# Mutations in a nanobody against a bacterial PIN domain-containing protein

The target was a bacterial PIN domain-containing protein: MRVLIDTNVLISAALNADGVPYQAYVKAASYPNHGMICEQNVDEMKRIFNKKFPKRLAALDKFLSIALLTLELVPIPTDENVSESQIRDADDRSILRAAIAAKADVLLTGDKDFLESGLKNPMITTPAEFLNIE

The starting nanobody, numbered sequentially like the target, was: EVQLVESGGGLVQPGGSLTLSCAASGSTIKDYPMAWYRQAPGKKRELVAGILADGSTLYMDSVKGRFTISRDNAKNSVYLQMNSLRAEDTAVYYCAALKTNLESVSDYRRYWGQGTLVTVSS

The predicted pose of the binder on its target:
Amino acid sequence: MRVLIDTNVLISAALNADGVPYQAYVKAASYPNHGMICEQNVDEMKRIFNKKFPKRLAALDKFLSIALLTLELVPIPTDENVSESQIRDADDRSILRAAIAAKADVLLTGDKDFLESGLKNPMITTPAEFLNIE
Amino acid sequence: EVQLVESGGGLVQPGGSLTLSCAASGSTIKDYPMAWYRQAPGKKRELVAGILADGSTLYMDSVKGRFTISRDNAKNSVYLQMNSLRAEDTAVYYCAALKTNLESVSDYRRYWGQGTLVTVSS
Repeated sequence: MRVLIDTNVLISAALNADGVPYQAYVKAASYPNHGMICEQNVDEMKRIFNKKFPKRLAALDKFLSIALLTLELVPIPTDENVSESQIRDADDRSILRAAIAAKADVLLTGDKDFLESGLKNPMITTPAEFLNIE
Repeated sequence: EVQLVESGGGLVQPGGSLTLSCAASGSTIKDYPMAWYRQAPGKKRELVAGILADGSTLYMDSVKGRFTISRDNAKNSVYLQMNSLRAEDTAVYYCAALKTNLESVSDYRRYWGQGTLVTVSS
């Protein structure tokens, strides 16, 4: 499956290699799955780590180096998609647009705005739900 | 700007070995994550092996134990030793460098070589 990984999952994975978000990230990055991340995800991670976890910036750099080798970095298209209008947060709309343009099967997220949106394509899953998909 | 040139591809029988080389110029690569990717006909380009600046390595599952990535910073080069080759390993192999120490991810650059063909066939 083609899996776009949202920022909250990546932050949790970068902070805790023993957690469920890290396991989901590894599964998404591993055969037979094809993991993807967009520019907004990486920029947002860097901002959050600079503000909240500045002592972990070196660890973030190593995490991102591995992630960018193993995940496809996908662009954010400028043309809006009709399905994204169901999402209230403009930043979330950009991530959904990237997921649709990259033909993602799954959007892996803990964000309730996505999970409660009613969207079916891409499929919206939490890390725990994704780990149970065969 | 980094320029990458692959060499060492060719025709080899199943079970055989090849060493691919990637020579970098334009910048030193000692601080860059480096990788080998491959693209089989009709398939997407996929990561085969990566090596970080600190020497840490990663491999796709199907090549673990058969392929070894290494770097020689004095020669500004990266290598892929391929052993126990299979027909499924037939692809164009690409060397890549990832420039990541920048202010924004939009400035991240992945530099690609032109590729070297590996054919595993009887």

Every structure and every effect on binding described here was predicted by computation rather than measured.

## Round 1: Leu102Val

Leu102, in the binder's CDR3, formed a backbone hydrogen bond to target Lys46. Shortening it to valine left predicted affinity essentially unchanged, and the starting design remained the parent.

Val102 bonded through its backbone to target Asn50 and packed against Leu57, Leu60 and Asp61. In the binder, Leu98 and Thr100 gained contacts while Val105 and Tyr108 lost some, suggesting that the loop had found a different but equivalent fit.

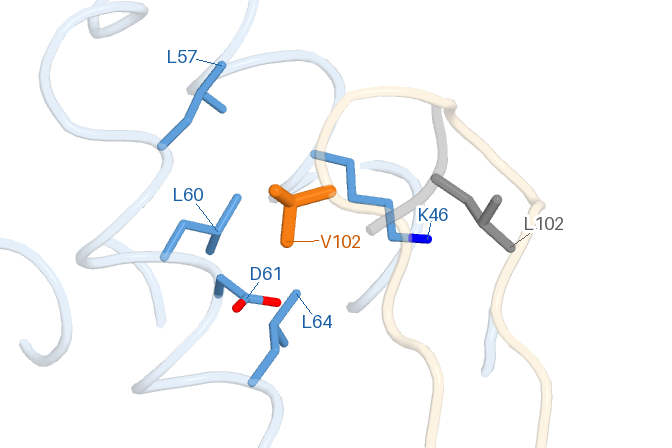
Leu102Val near target Lys46, Leu57, Leu60 and Asp61, with the parent overlaid on the new pose, the old side chain gray, the new one orange and target residues blue. In every panel, a dashed line is a polar contact in that particular model; the text counts only contacts that most of the models share.

## Round 2: Glu103Tyr

Glu103 of CDR3, which only grazed target Lys46, was replaced with tyrosine. The predicted effect was neutral, and the mutation was not kept. Tyrosine made the same marginal contact, so neither the charge nor the ring appeared to contribute much.

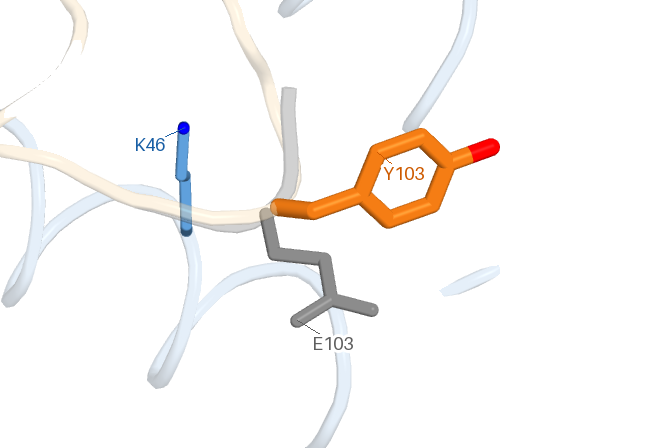
Glu103Tyr beside target Lys46.

## Round 3: Ala35Val

Ala35 of CDR1 lay in faint contact with target Leu69 and was enlarged to valine. Predicted affinity decreased sharply, and the parent was retained. The complex could not be modelled reliably, leaving no contacts to explain the loss. One possibility is that a branched side chain did not fit so close to the target's leucine.

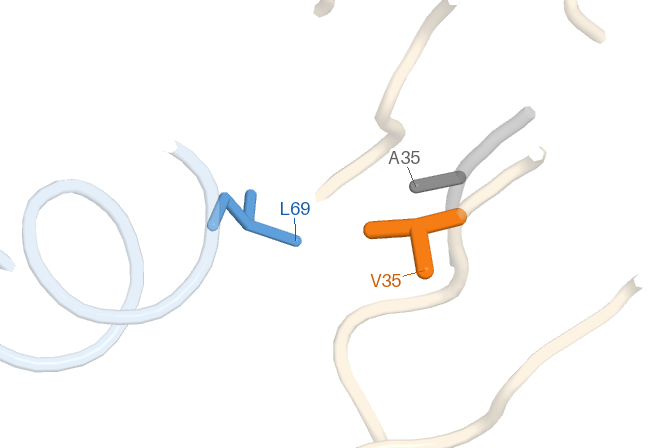
Ala35Val beside target Leu69.

## Round 4: Asp54Arg

Asp54 of CDR2 formed a salt bridge with target Lys62, and mutation to arginine reversed its charge. The variant was far inferior by the score and was discarded. No dependable bound structure emerged, but exchanging an attraction to the lysine for a repulsion was a plausible cause.

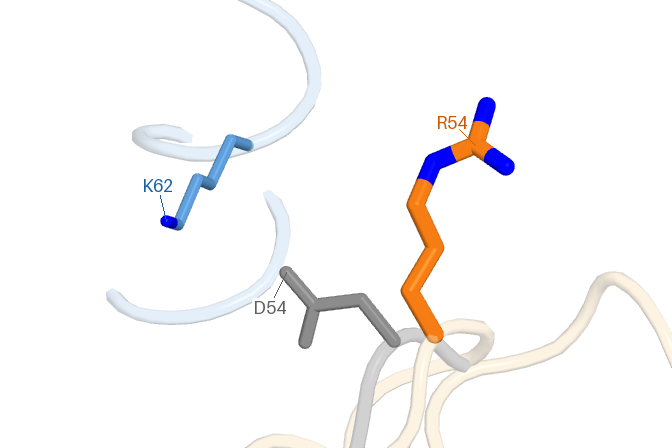
Asp54Arg beside target Lys62.

## Round 5: Leu102Phe

Binder Leu102, whose backbone bonded to target Lys46, was next changed to phenylalanine. Predicted affinity held steady, and leucine stayed. Phe102 preserved the hydrogen bond and packed against target Lys46, Asp61 and Leu64. Since valine, leucine and phenylalanine fared alike, the position seemed tolerant of hydrophobic side chains of different sizes.

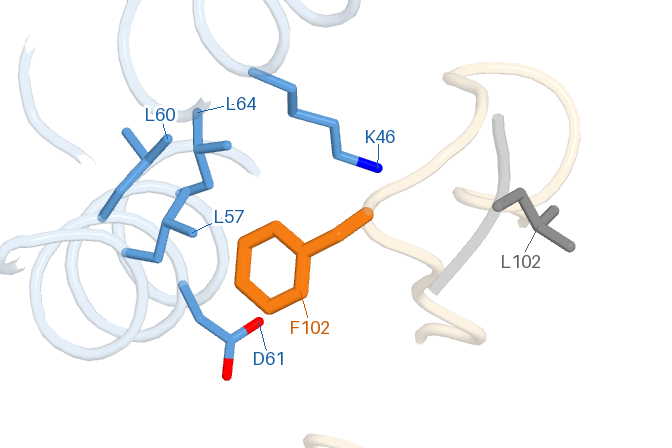
Leu102Phe near target Lys46, Leu57, Leu60, Asp61 and Leu64, with the parent overlaid on the new pose.

## Round 6: Leu58Phe and Thr100Tyr

Two binder residues were made aromatic together. Leu58 of CDR2, which brushed target Ile66, Leu69 and Thr70, became phenylalanine, while Thr100 of CDR3, which scarcely reached target Asp61 and Leu68, became tyrosine. Predicted affinity increased, and the double mutant became the parent.

Phe58 packed against target Ile66 and Leu69, and Tyr100 against target Leu64 and Leu68. Binder Ala35 and Leu102 also gained packing with target Leu69 and Leu60, respectively. The larger rings probably covered hydrophobic helical surface that the original residues had left partly exposed. Neither mutation was tested alone, so the gain could be assigned only to the pair.

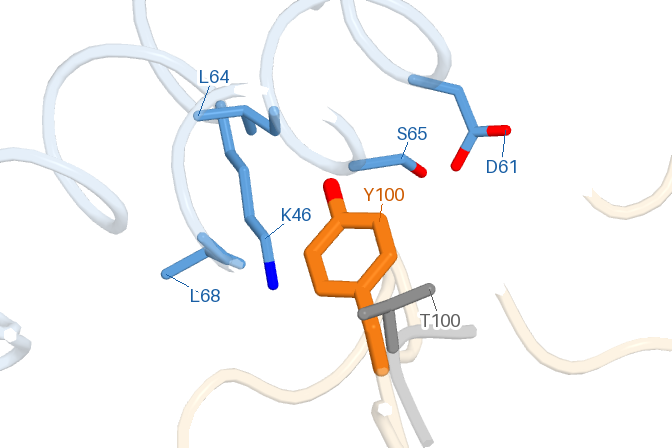
Thr100Tyr among target Lys46, Asp61, Leu64, Ser65 and Leu68.

## Round 7: Arg110Gln

In the new parent, Arg110 of CDR3 made only glancing contact with target Leu68, Leu69, Leu71 and Leu73. Substituting uncharged glutamine had no appreciable predicted effect, and arginine was retained. Gln110 merely brushed target Leu69, and binder Val105 lost its packing against target Asp43. The positive charge at position 110 appeared dispensable.

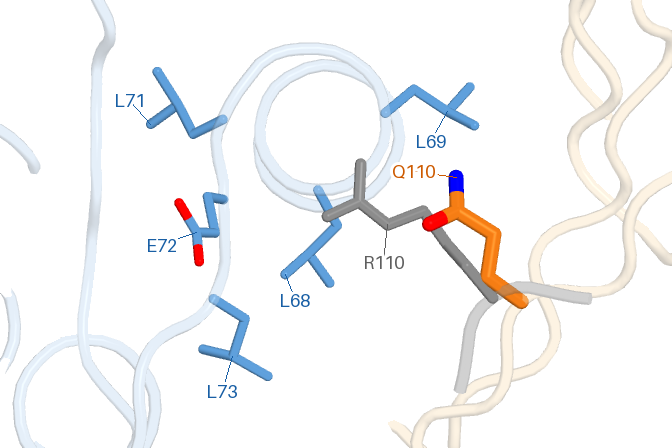
Arg110Gln near target Leu68, Leu69, Leu71, Glu72 and Leu73.

## Round 8: Arg110Val

The same arginine, loosely placed against the target's leucines, was then shortened to valine. This variant was level with the parent by the score and was not adopted.

Val110 had no persistent contact with the target. Binder Asn101 lost its backbone hydrogen bond to target Lys46, and Val105 again lost packing against target Asp43. Although hydrophobic, valine was probably too short to make use of the leucines.

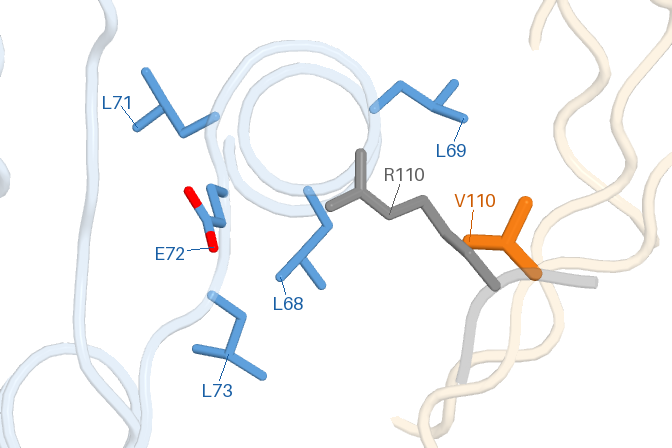
Arg110Val near target Leu68, Leu69, Leu71, Glu72 and Leu73.

## Round 9: Tyr108Ile

Tyr108 of CDR3, which rested against target Val42, Leu68 and Leu73, was mutated to isoleucine. The change was expected to enhance affinity and was carried forward.

Ile108 packed against the same residues, so the contacts alone did not explain the gain. A compact, branched side chain may have fitted this aliphatic patch better than a flat ring bearing a polar hydroxyl.

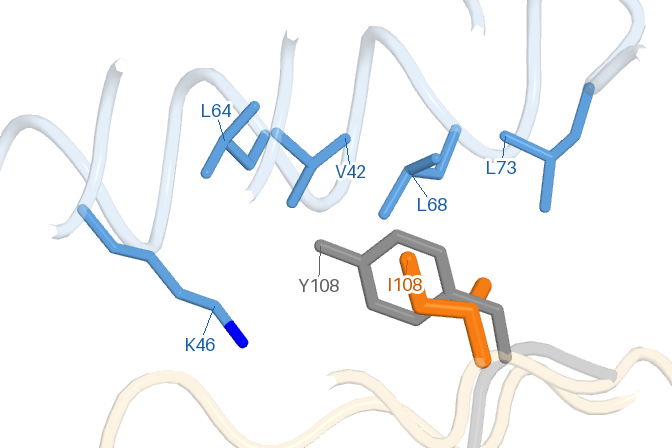
Tyr108Ile among target Val42, Lys46, Leu64, Leu68 and Leu73.

## Round 10: Leu52Asp and Asp54Arg

In CDR2, Leu52 was changed to aspartate and Asp54 to arginine. The leucine had packed against target Lys62 and Ile66, whereas Asp54 only grazed Lys62 in this parent. The predicted effect was negative, and both mutations were dropped.

Asp52 made just a faint contact with target Ser65, while Arg54 formed a salt bridge with target Asp61 and lay against Lys62. Binder Tyr100 gained hydrogen bonds to target Asp61 and packing with Ser65, a contact that binder Leu98 lost. Removing hydrophobic cover from target Ile66 may have outweighed the new polar interactions, but the arginine, unfavorable by itself in round 4, could also have been responsible.

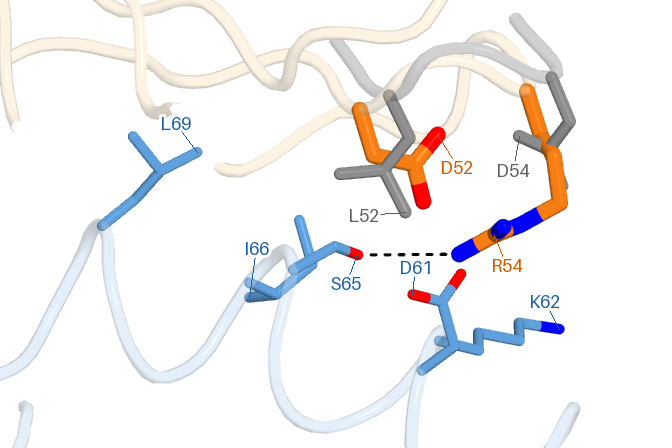
Leu52Asp and Asp54Arg near target Asp61, Lys62, Ser65, Ile66 and Leu69.

## Round 11: Ser106Lys

Ser106 of CDR3, in light contact with target Glu39, was replaced with lysine. Predicted affinity hardly moved, and the parent stood. Despite its complementary charge, Lys106 formed no salt bridge with the glutamate, perhaps because its flexible side chain remained mostly in solvent.

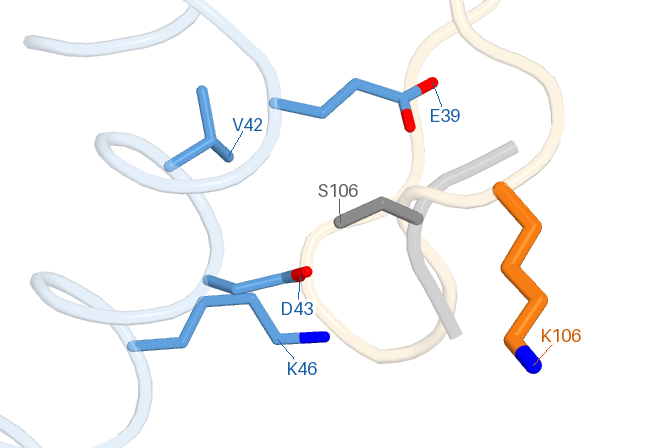
Ser106Lys near target Glu39, Val42, Asp43 and Lys46.

## Round 12: Leu98Phe

Leu98 of CDR3 sat against target Ser65, Leu68 and Leu69 and was enlarged to phenylalanine. The mutation was expected to reduce affinity greatly and was rejected.

Phe98 still met both leucines but no longer packed against Ser65. Binder Tyr100 gained hydrogen bonds to target Asp61 and Ser65 and traded packing with Leu64 for Ser65. Farther away, binder Pro33 and Leu47 lost their packing with target Ser65 and Thr70, respectively. These scattered changes suggested that the ring was too bulky for its site and disturbed the seating of the binder.

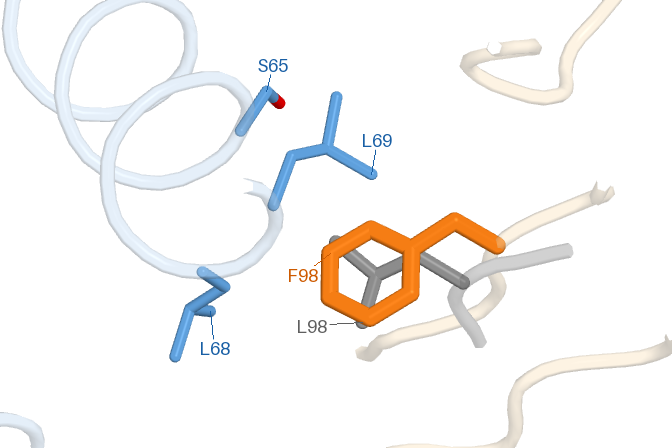
Leu98Phe beside target Ser65, Leu68 and Leu69.

## Round 13: Ser106Thr

Binder Ser106, still only brushing target Glu39, was changed to threonine. The two designs were comparable by the score, so serine was kept. Threonine made the same slight contact as serine and lysine, implying that this side chain had little role at the interface.

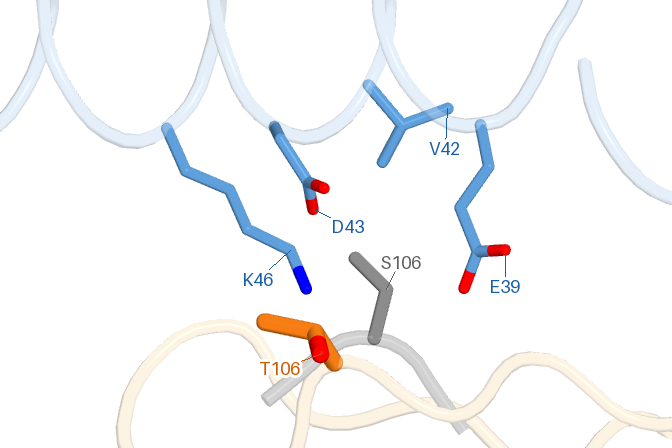
Ser106Thr near target Glu39, Val42, Asp43 and Lys46.

## Round 14: Arg110Tyr

Binder Arg110, which skimmed target Leu68, Leu69, Leu71 and Leu73, was mutated to tyrosine. The predicted effect was positive, and the variant became the parent.

Tyr110 packed against target Leu68 and Leu73 and hydrogen-bonded to the backbone of Leu68. Binder Tyr37 and Leu52 gained packing with target Leu69 and Ser65, respectively, and Asp54 recovered its salt bridge to target Lys62, although Leu102 lost packing with target Lys46. Tyrosine probably supplied a combination that arginine, glutamine and valine lacked: sufficient reach, a broad nonpolar face and a hydrogen-bonding tip.

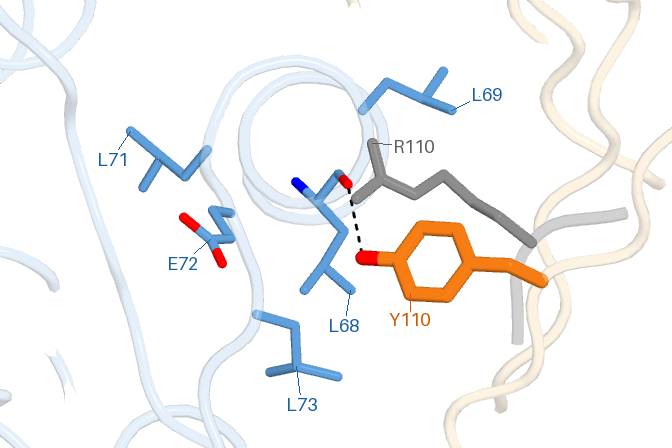
Arg110Tyr near target Leu68, Leu69, Leu71, Glu72 and Leu73.

## Round 15: Ile108His

Binder Ile108 packed against target Glu39, Val42, Leu68 and Leu73, and its backbone bonded to Glu39. On mutation to histidine, predicted affinity decreased, so isoleucine was retained.

His108 kept only the packing with target Leu73. Neighboring Asp107 lost its backbone bond to target Glu39, along with its proximity to the like-charged Asp43. Binder Leu98 lost packing with target Ser65, while Ser56 gained a hydrogen bond to target Lys62. As with tyrosine, a ring carrying polar atoms seemed less suited to this patch than isoleucine.

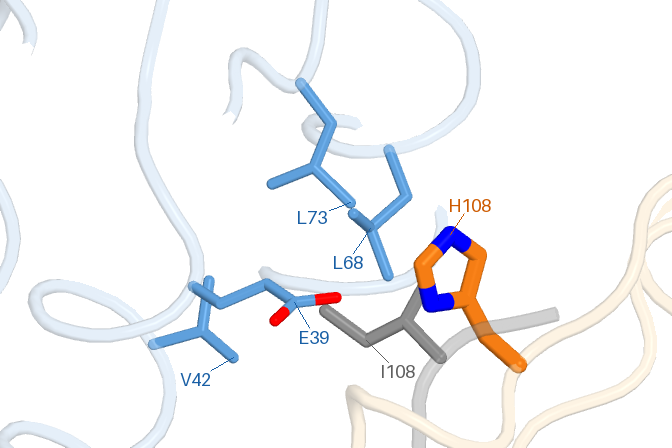
Ile108His among target Glu39, Val42, Leu68 and Leu73.

## Leu58Phe, Thr100Tyr, Tyr108Ile and Arg110Tyr combined

The best design was the one from round 14, which carried these four mutations. It was far superior to the starting nanobody by the score, and its interface was predicted with confidence.

Its sequence was: EVQLVESGGGLVQPGGSLTLSCAASGSTIKDYPMAWYRQAPGKKRELVAGILADGSTFYMDSVKGRFTISRDNAKNSVYLQMNSLRAEDTAVYYCAALKYNLESVSDIRYYWGQGTLVTVSS

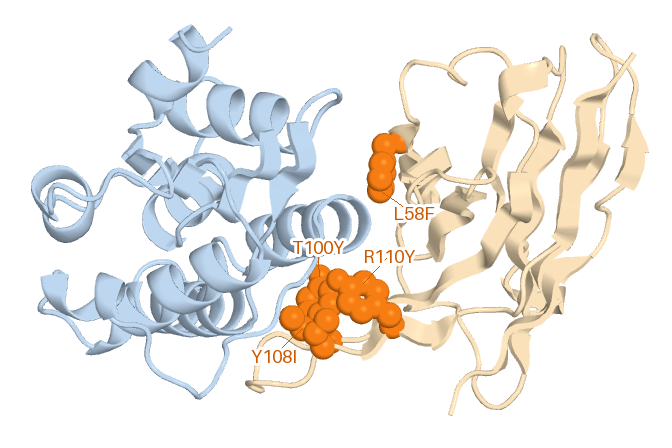
The whole complex, with the target pale blue, the binder pale orange and the side chains introduced by Leu58Phe, Thr100Tyr, Tyr108Ile and Arg110Tyr as orange spheres.

## What the predictions favored

The predictions favored well-fitted cover of the hydrophobic, largely helical surface formed by target Val42, Leu64, Ile66, Leu68, Leu69 and Leu73. On the binder, this meant aliphatic side chains at positions 98 and 108, tyrosine at 110, and the jointly tested Phe58 and Tyr100. Aromatic residues helped where the earlier side chains had only just reached this surface, whereas at the already packed positions 98 and 108, leucine and isoleucine were preferred to the rings tested.

Around this core, the modelled binder placed a small Ala35 and framework Tyr37 against target Leu69, framework Leu47 against target Thr70, Leu52 against target Ile66, and an acidic Asp54 beside target Lys62. Its CDR3 backbone bonded to target Glu39, Asp43, Lys46 and Asn50, while the side-chain changes tried at binder positions 102, 103 and 106 made little difference. The predictions argued against added bulk at binder positions 35 and 98, histidine at 108, and arginine at 54, whether alone or paired with aspartate at 52.